Q: The target is a bacterial ferredoxin: MKKTRIKKDACIACGLCTALASDVFSFDDDGLAYNHLGDDTEIPEEYWDSVVESAESCPTDAIETTEE

The starting minibinder is: SEPLEKLKELADLWPEAFDKALSKLDSEEKMEDLMEMMIGNFDNGARIQFKRAGIELSEEEFEELTEEGSEYLERKMERIFRRHLAKLRARQNQ

Predicted complex (target, then binder):
């Protein structure tokens, strides 16, 4: 099961993940990135590569990924 | 100064992350979209980091600090963009 979440305290709002994985990440009301599908929701396989790319490129390593 | 040092930290993070992400993209359109998103968010990112650091600036002070930083950032990211675009085009000619 593939899941992702943003550590908001580490997010600097650079816009990288919301551009690379726009189907998964959006900005919240405070301007920080978050997983709009839900942190406990399985990520569709078609989006997973872009989530991984976002996590690998995030300048502050704010993106967590889990695979089971 | 503390505000300037914080802004320099951000200005170094944007190009590095952009450079890394561009190496994974396979189209000029995706590369342009990423650049526009990241450049457009620099002021928001700066406001968030100043808030976290407890740094309070007038709008005039904020605009002065970020104007030069934004111009520098944009030029650096455009240079990175063109370098990756040249690599992409070279691969497509093989």
């Amino acid at each position: 099961m593939k899941k992702t979440r943003i550590k908001k305290d580490a997010c600097i709002a650079c816009g990288l993940c919301t551009a690379l994985a726009s189907d998964v990440f959006s900005f919240d009301d405070d301007g920080l990135a978050y997983n709009h599908l839900g942190d406990d929701t399985e990520i569709p396989e078609e989006y997973w590569d872009s989530v991984v790319e976002s996590a690998e490129s995030c300048p502050t390593d704010a993106i967590e990924t889990t695979e089971e | 100064s503390e505000p300037l040092e914080k802004l320099k930290e951000l200005a170094d993070l944007w190009p590095e992350a952009f450079d890394k992400a561009l190496s994974k993209l396979d189209s000029e359109e995706k590369m342009e979209d990423l650049m526009e998103m990241m450049i457009g968010n620099f002021d928001n990112g700066a406001r968030i980091q100043f808030k976290r650091a407890g740094i309070e600036l007038s709008e005039e002070e904020f605009e002065e600090l970020t104007e030069e930083g934004s111009e520098y950032l944009e030029r650096k990211m455009e240079r990175i963009f063109r370098r990756h675009l040249a690599k992409l085009r070279a691969r497509q000619n093989q």

All structures and binding changes here are computed by a model, not measured.

The first variant makes K20→H and M38→Y in the binder. K20 grazes target E56 and S57, while M38 packs against target C14 and L16. What happens?

A: It is predicted to bind much more weakly, with no reliable placement on the target. Tyrosine may be too bulky for methionine's space, but the changes cannot be separated.

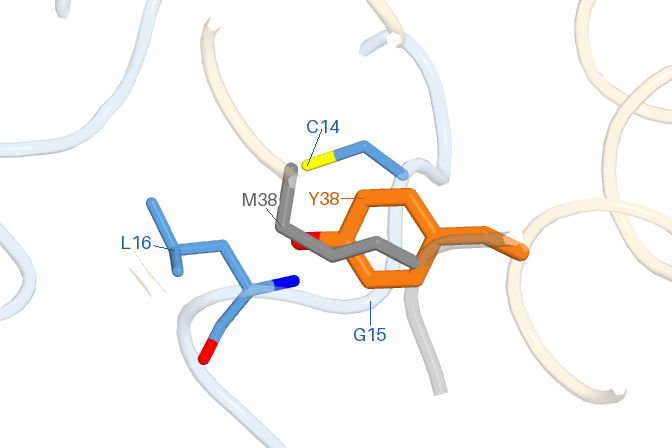
M38→Y near target C14, G15 and L16, with the old side chain gray, the new one orange and target residues blue. Each close-up shows one of several predicted models, with close polar atoms joined by dashes; the text counts only contacts that most of the models share.

Q: Back on the starting design, what about M38→Q alone, beside target C14 and L16?

A: Predicted affinity decreases. Q38 touches target L16 but not C14, and binder L34, M37 and N41 lose some packing, though N41 gains a hydrogen bond to the target's A13 backbone. A polar amide probably suits this nonpolar patch less well than methionine.

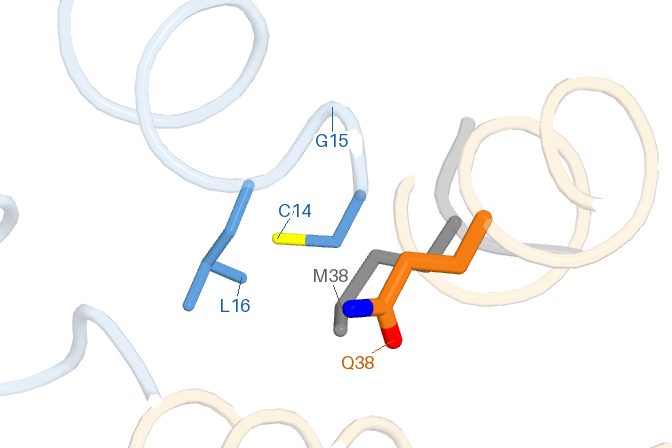
M38→Q beside target C14, G15 and L16.

Q: And M38→I, against the same target residues?

A: It is less likely to bind, by the model, and has no dependable pose. Being nonpolar is apparently not enough; methionine's flexible, unbranched shape may matter too.

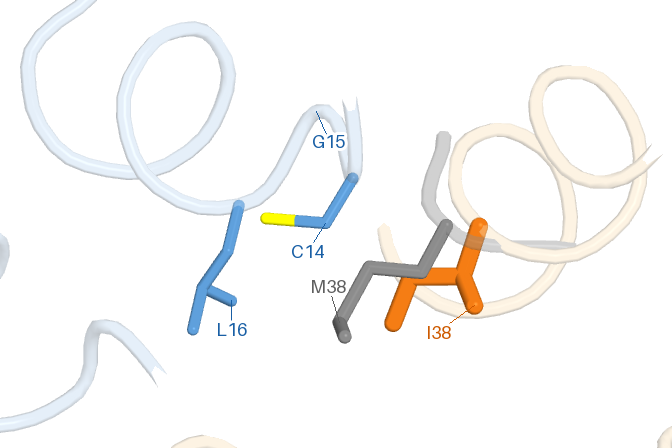
M38→I with target C14, G15 and L16.

Q: Next come L25→K, L34→W and Q49→F. L25 rests on target L20, L34 on target L16 and L20, and Q49 brushes target I12.

A: Predicted affinity decreases sharply, and the pose is uncertain. Adding charge and bulk beside the target's leucines could spoil the fit, though no single change can be blamed.

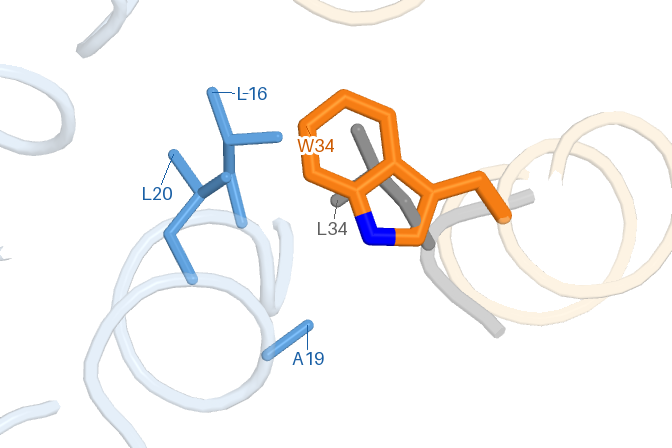
L34→W near target L16, A19 and L20.

Q: Binder A21 packs against target L16. How does A21→Y fare?

A: It is predicted to bind more weakly. Y21 touches target L16, L20 and E53, and hydrogen-bonds to E53. However, binder L34 loses target L20 and binder M38 loses target L16, so the ring may crowd its neighbours.

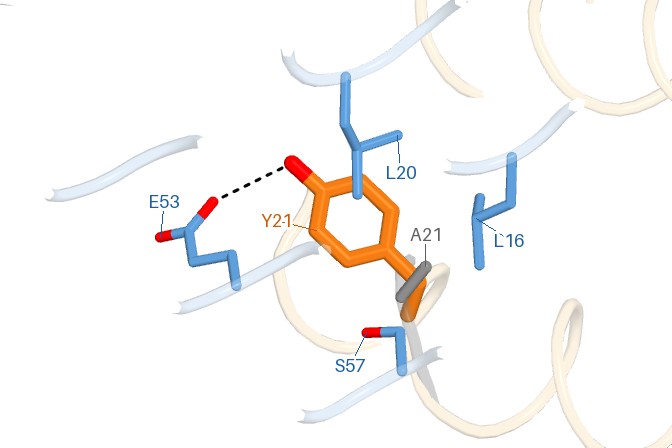
A21→Y among target L16, L20, E53 and S57.

Q: What about A17→R, I48→L and R52→A? A17 sits on target P59, I48 on target L32, and R52 hydrogen-bonds to the backbone of target K8 and C11.

A: This variant is far less likely to bind, by the model, which finds no convincing pose. Alanine cannot make R52's side-chain bonds, and arginine may not fit against the proline, but their separate effects are unknown.

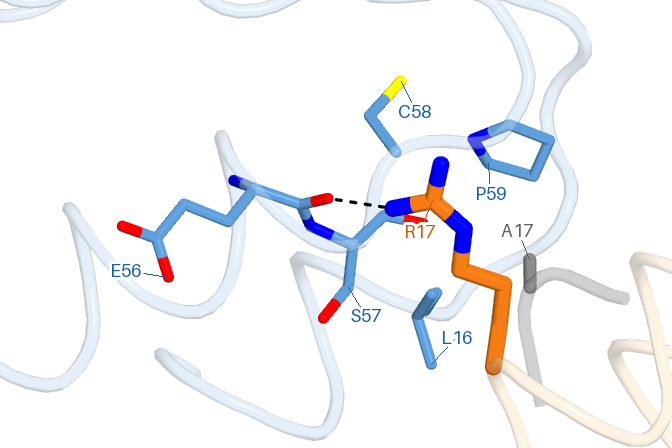
A17→R near target L16, E56, S57, C58 and P59.

Q: Q49 only skims target I12. What does Q49→H do?

A: Predicted affinity is about the same. H49 makes no lasting target contact, suggesting that this position contributes little. The starting design remains the current lead.

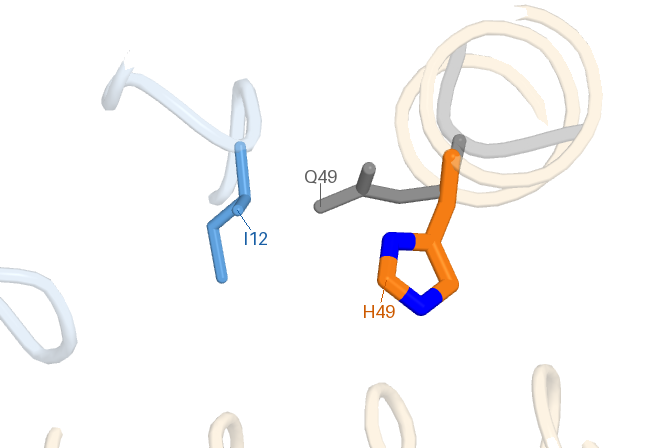
Q49→H beside target I12.

Q: Now M38→R and R52→V, replacing the residues that pack on target C14 and L16 and bond to the target's K8 and C11 backbone?

A: The pair is predicted to bind much more weakly, without a trustworthy pose. One change brings charge to a nonpolar patch and the other removes a hydrogen-bond donor; either could be costly.

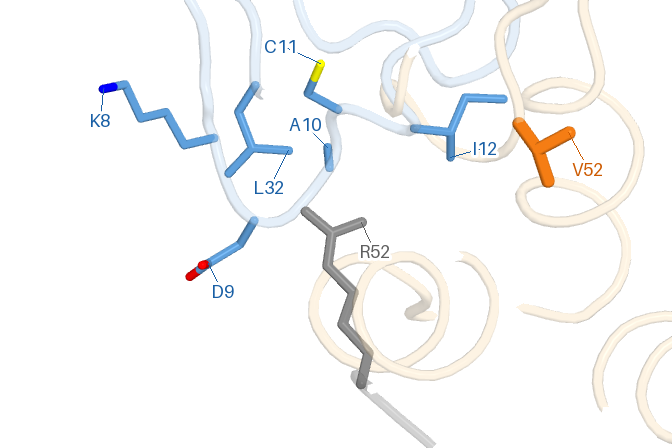
R52→V, laid onto the earlier design's pose, with target K8, D9, A10, C11, I12 and L32.

Q: Take L13→I with A21→H. L13 lies against target I12 and P59, and A21 against target L16.

A: Predicted affinity decreases. I13 keeps leucine's partners, H21 adds packing on target L20 and E53 plus a hydrogen bond to E53, and binder K24 gains a salt bridge to that glutamate. Yet binder L34 and M38 lose the same contacts as with Y21. Crowding is again plausible, though I13 may contribute.

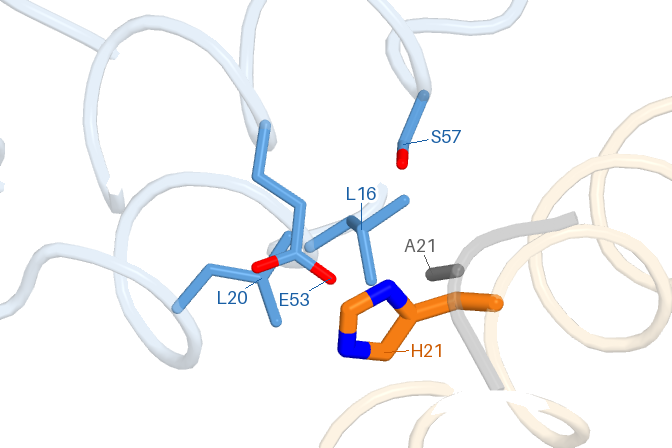
A21→H among target L16, L20, E53 and S57.

Q: Binder G45 makes only glancing contact with target I12 and A13. What follows from G45→I?

A: Predicted affinity decreases steeply, and no reliable pose emerges. Glycine probably lets the second helix approach this target loop closely, leaving no room for a branched side chain.

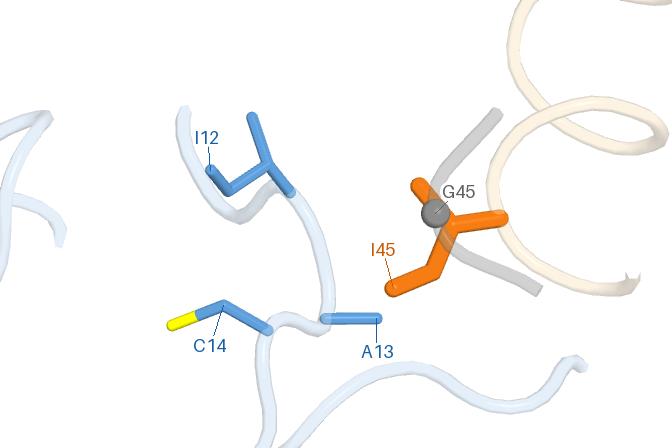
G45→I facing target I12, A13 and C14.

Q: How about L10→F, L13→G and A21→V? L10 touches target I12, L13 touches target I12 and P59, and A21 touches target L16.

A: The variant is less likely to bind, by the model. F10 stays on target I12 and V21 adds target L20, but G13 only brushes P59. Binder N41 and R52 gain contacts, while K24 loses its salt bridge to target E56. Removing leucine's packing is one possible cause among several.

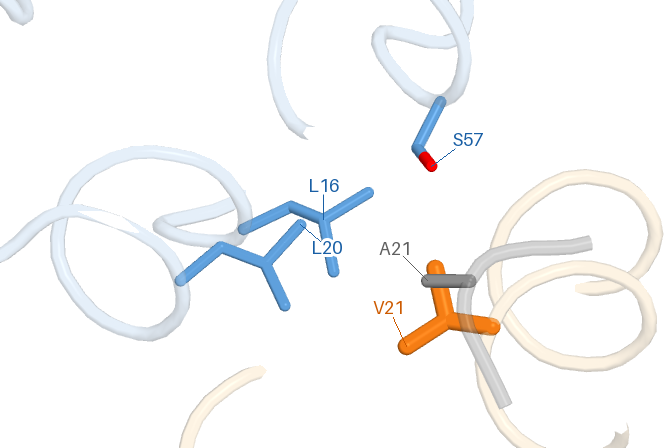
A21→V near target L16, L20 and S57.

Q: And L13→R alone, at that spot against target I12 and P59?

A: It is predicted to bind more weakly. R13 hydrogen-bonds to the target's P59 backbone but gives up leucine's packing, and binder L34 comes away from target L16 and L20. The polar bond seemingly cannot replace the nonpolar fit.

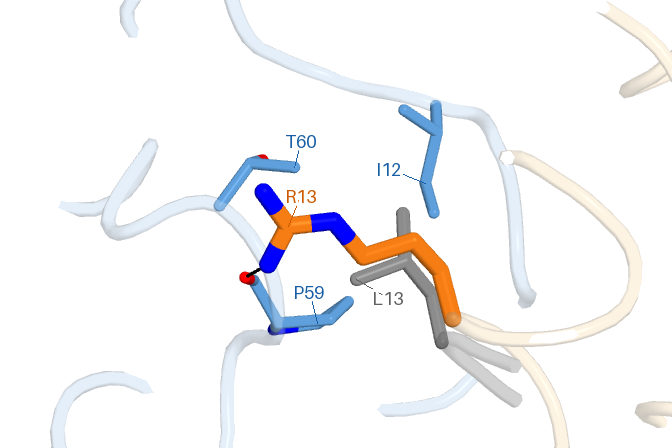
L13→R with target I12, P59 and T60.

Q: What does M38→W do where methionine meets target C14 and L16?

A: It is much less likely to bind, by the model, and its placement is unresolved. The rigid indole is probably too large for a site where glutamine and isoleucine also fall short.

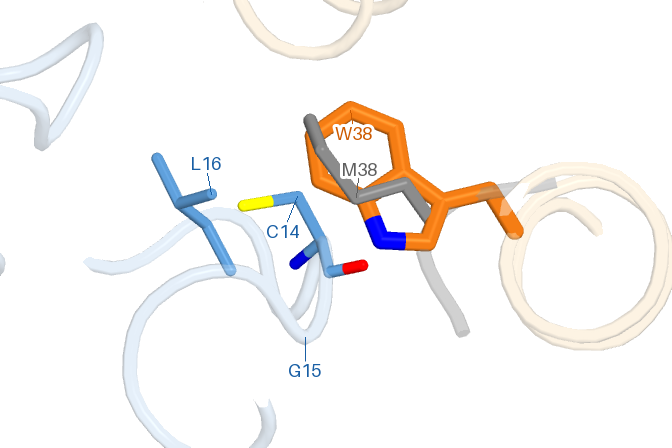
M38→W beside target C14, G15 and L16.

Q: Next are P15→A and K20→R. P15 has no steady target contact, and K20 lightly touches target E56 and S57.

A: Predicted affinity increases, making this the current lead. R20 packs on target S57 and hydrogen-bonds to the backbone of E56 and C58. Binder W14 and N41 gain bonds to the target backbone, although L34, M37 and M38 shed some packing. Arginine's broad donor group may suit this site, while A15, still off the interface, may steady the first helix. Either could be responsible.

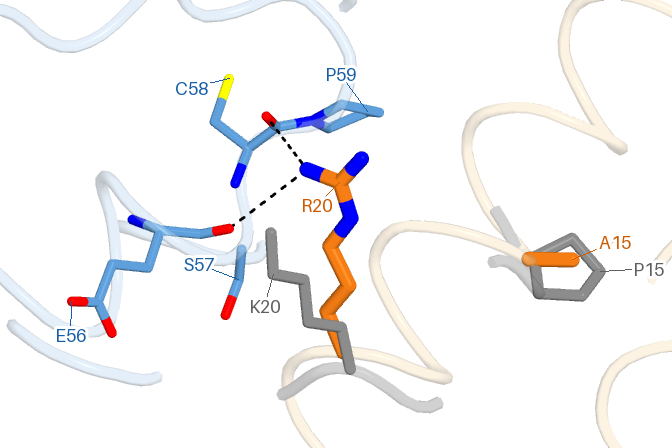
K20→R and P15→A, with target E56, S57, C58 and P59.

Q: On that lead, what about N41→E, N44→T and I48→R? N41 bonds to the target's A13 backbone, N44 to its G31 backbone, and I48 packs on target G31 and L32.

A: The variant is predicted to bind far more weakly, with no credible pose. Glutamate's side chain cannot donate a hydrogen bond, threonine has less reach, and arginine charges a nonpolar contact. Any of these might matter.

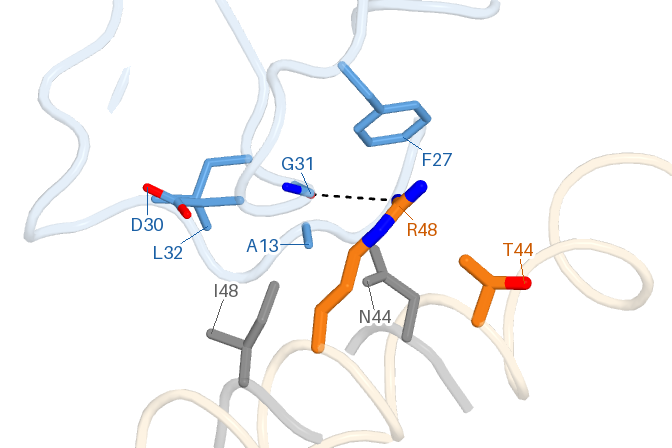
I48→R and N44→T near target A13, F27, D30, G31 and L32.

Q: Binder W14 packs on target I12, A13 and C14 and bonds to the I12 backbone. How does W14→Y do?

A: It is predicted to bind much more tightly and becomes the current lead. Y14 packs on target I12 and C14 and hydrogen-bonds to the backbone of both I12 and A13. Binder L13 gains target T60, binder E16 gains target P59, and binder N41 shifts its bond to the target's C14 backbone. The smaller ring, with a hydroxyl that can donate and accept, probably fits this loop more closely.

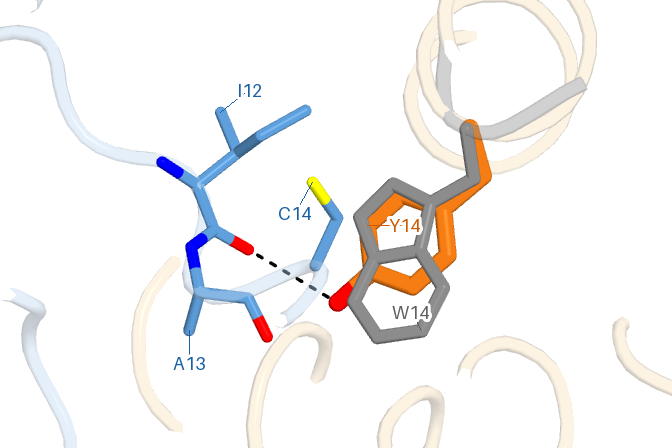
W14→Y against target I12, A13 and C14.

Q: Then come E2→M, E16→L and F18→L. Of these, only E16 steadily touches the target, at P59.

A: This variant is more likely to bind, by the model, and all its changes carry into the current lead. Binder L16 packs on target P59, M2 and L18 stay off the interface, and R20 loses its bond to target E56. Leucine may suit proline better, and removing glutamates may ease repulsion from this acidic target, but the contacts do not settle the cause.

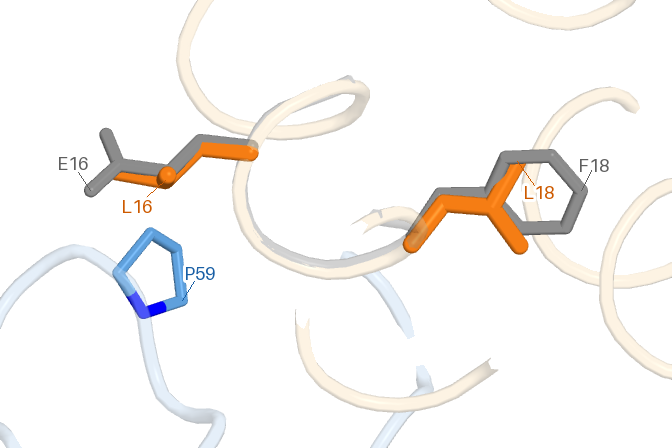
E16→L and F18→L, with target P59.

Q: What about Y14→V, M37→E and R52→I? Y14 packs on target I12 and C14 and bonds to the I12 and A13 backbone, M37 rests on target G15, and R52 bonds to the target's K8 and C11 backbone.

A: Predicted affinity decreases. V14 touches only target C14, E37 packs on target A19, and I52 has no steady contact. Losing the hydrogen bonds of Y14 and R52 is a likely cost, though the added negative charge could also count.

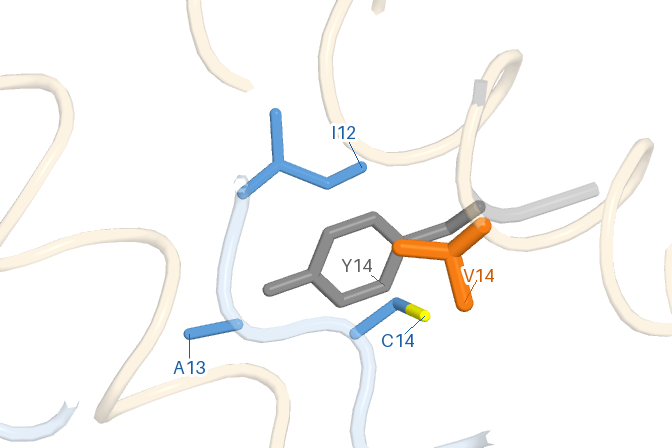
Y14→V beside target I12, A13 and C14.

Q: Which design is best overall?

A: The one carrying E2→M, W14→Y, P15→A, E16→L, F18→L and K20→R. It has a confident modelled interface and is predicted to bind much more tightly than the start.

Its sequence is: SMPLEKLKELADLYALALDRALSKLDSEEKMEDLMEMMIGNFDNGARIQFKRAGIELSEEEFEELTEEGSEYLERKMERIFRRHLAKLRARQNQ

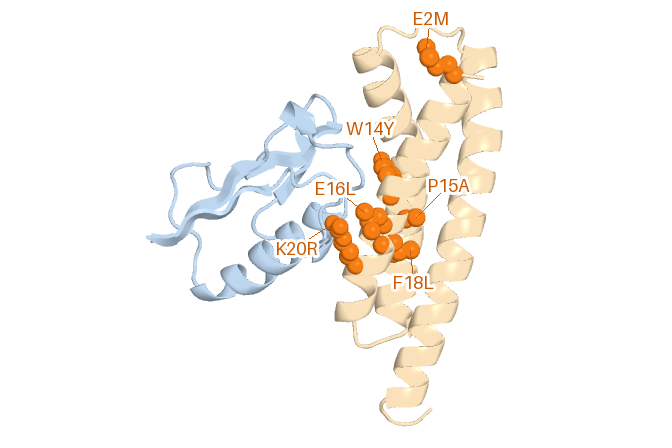
The final complex, with the target pale blue, the binder pale orange and side chains that differ from the start as orange spheres.

Q: What does this target want from a binder?

A: The predictions favor close nonpolar packing combined with hydrogen bonds to the target's backbone. The clearest gain is binder Y14 against the target's I12–C14 loop. Single changes also support leucine at binder position 13, flexible methionine at 38, small alanine at 21 and glycine at 45.

Binder R20 near target C58 and binder L16 on target P59 belong to favored combinations, so their individual value is less certain. The modelled interface also uses the binder's nonpolar L10, A17, L34, M37 and I48, the backbone-bonding N41, N44 and R52, and K24's salt bridge to target E56.

The predictions argue against bulk at binder positions 21, 38 and 45, and against trading the nonpolar packing at 13 or 38 for polar groups, even when a new hydrogen bond appears.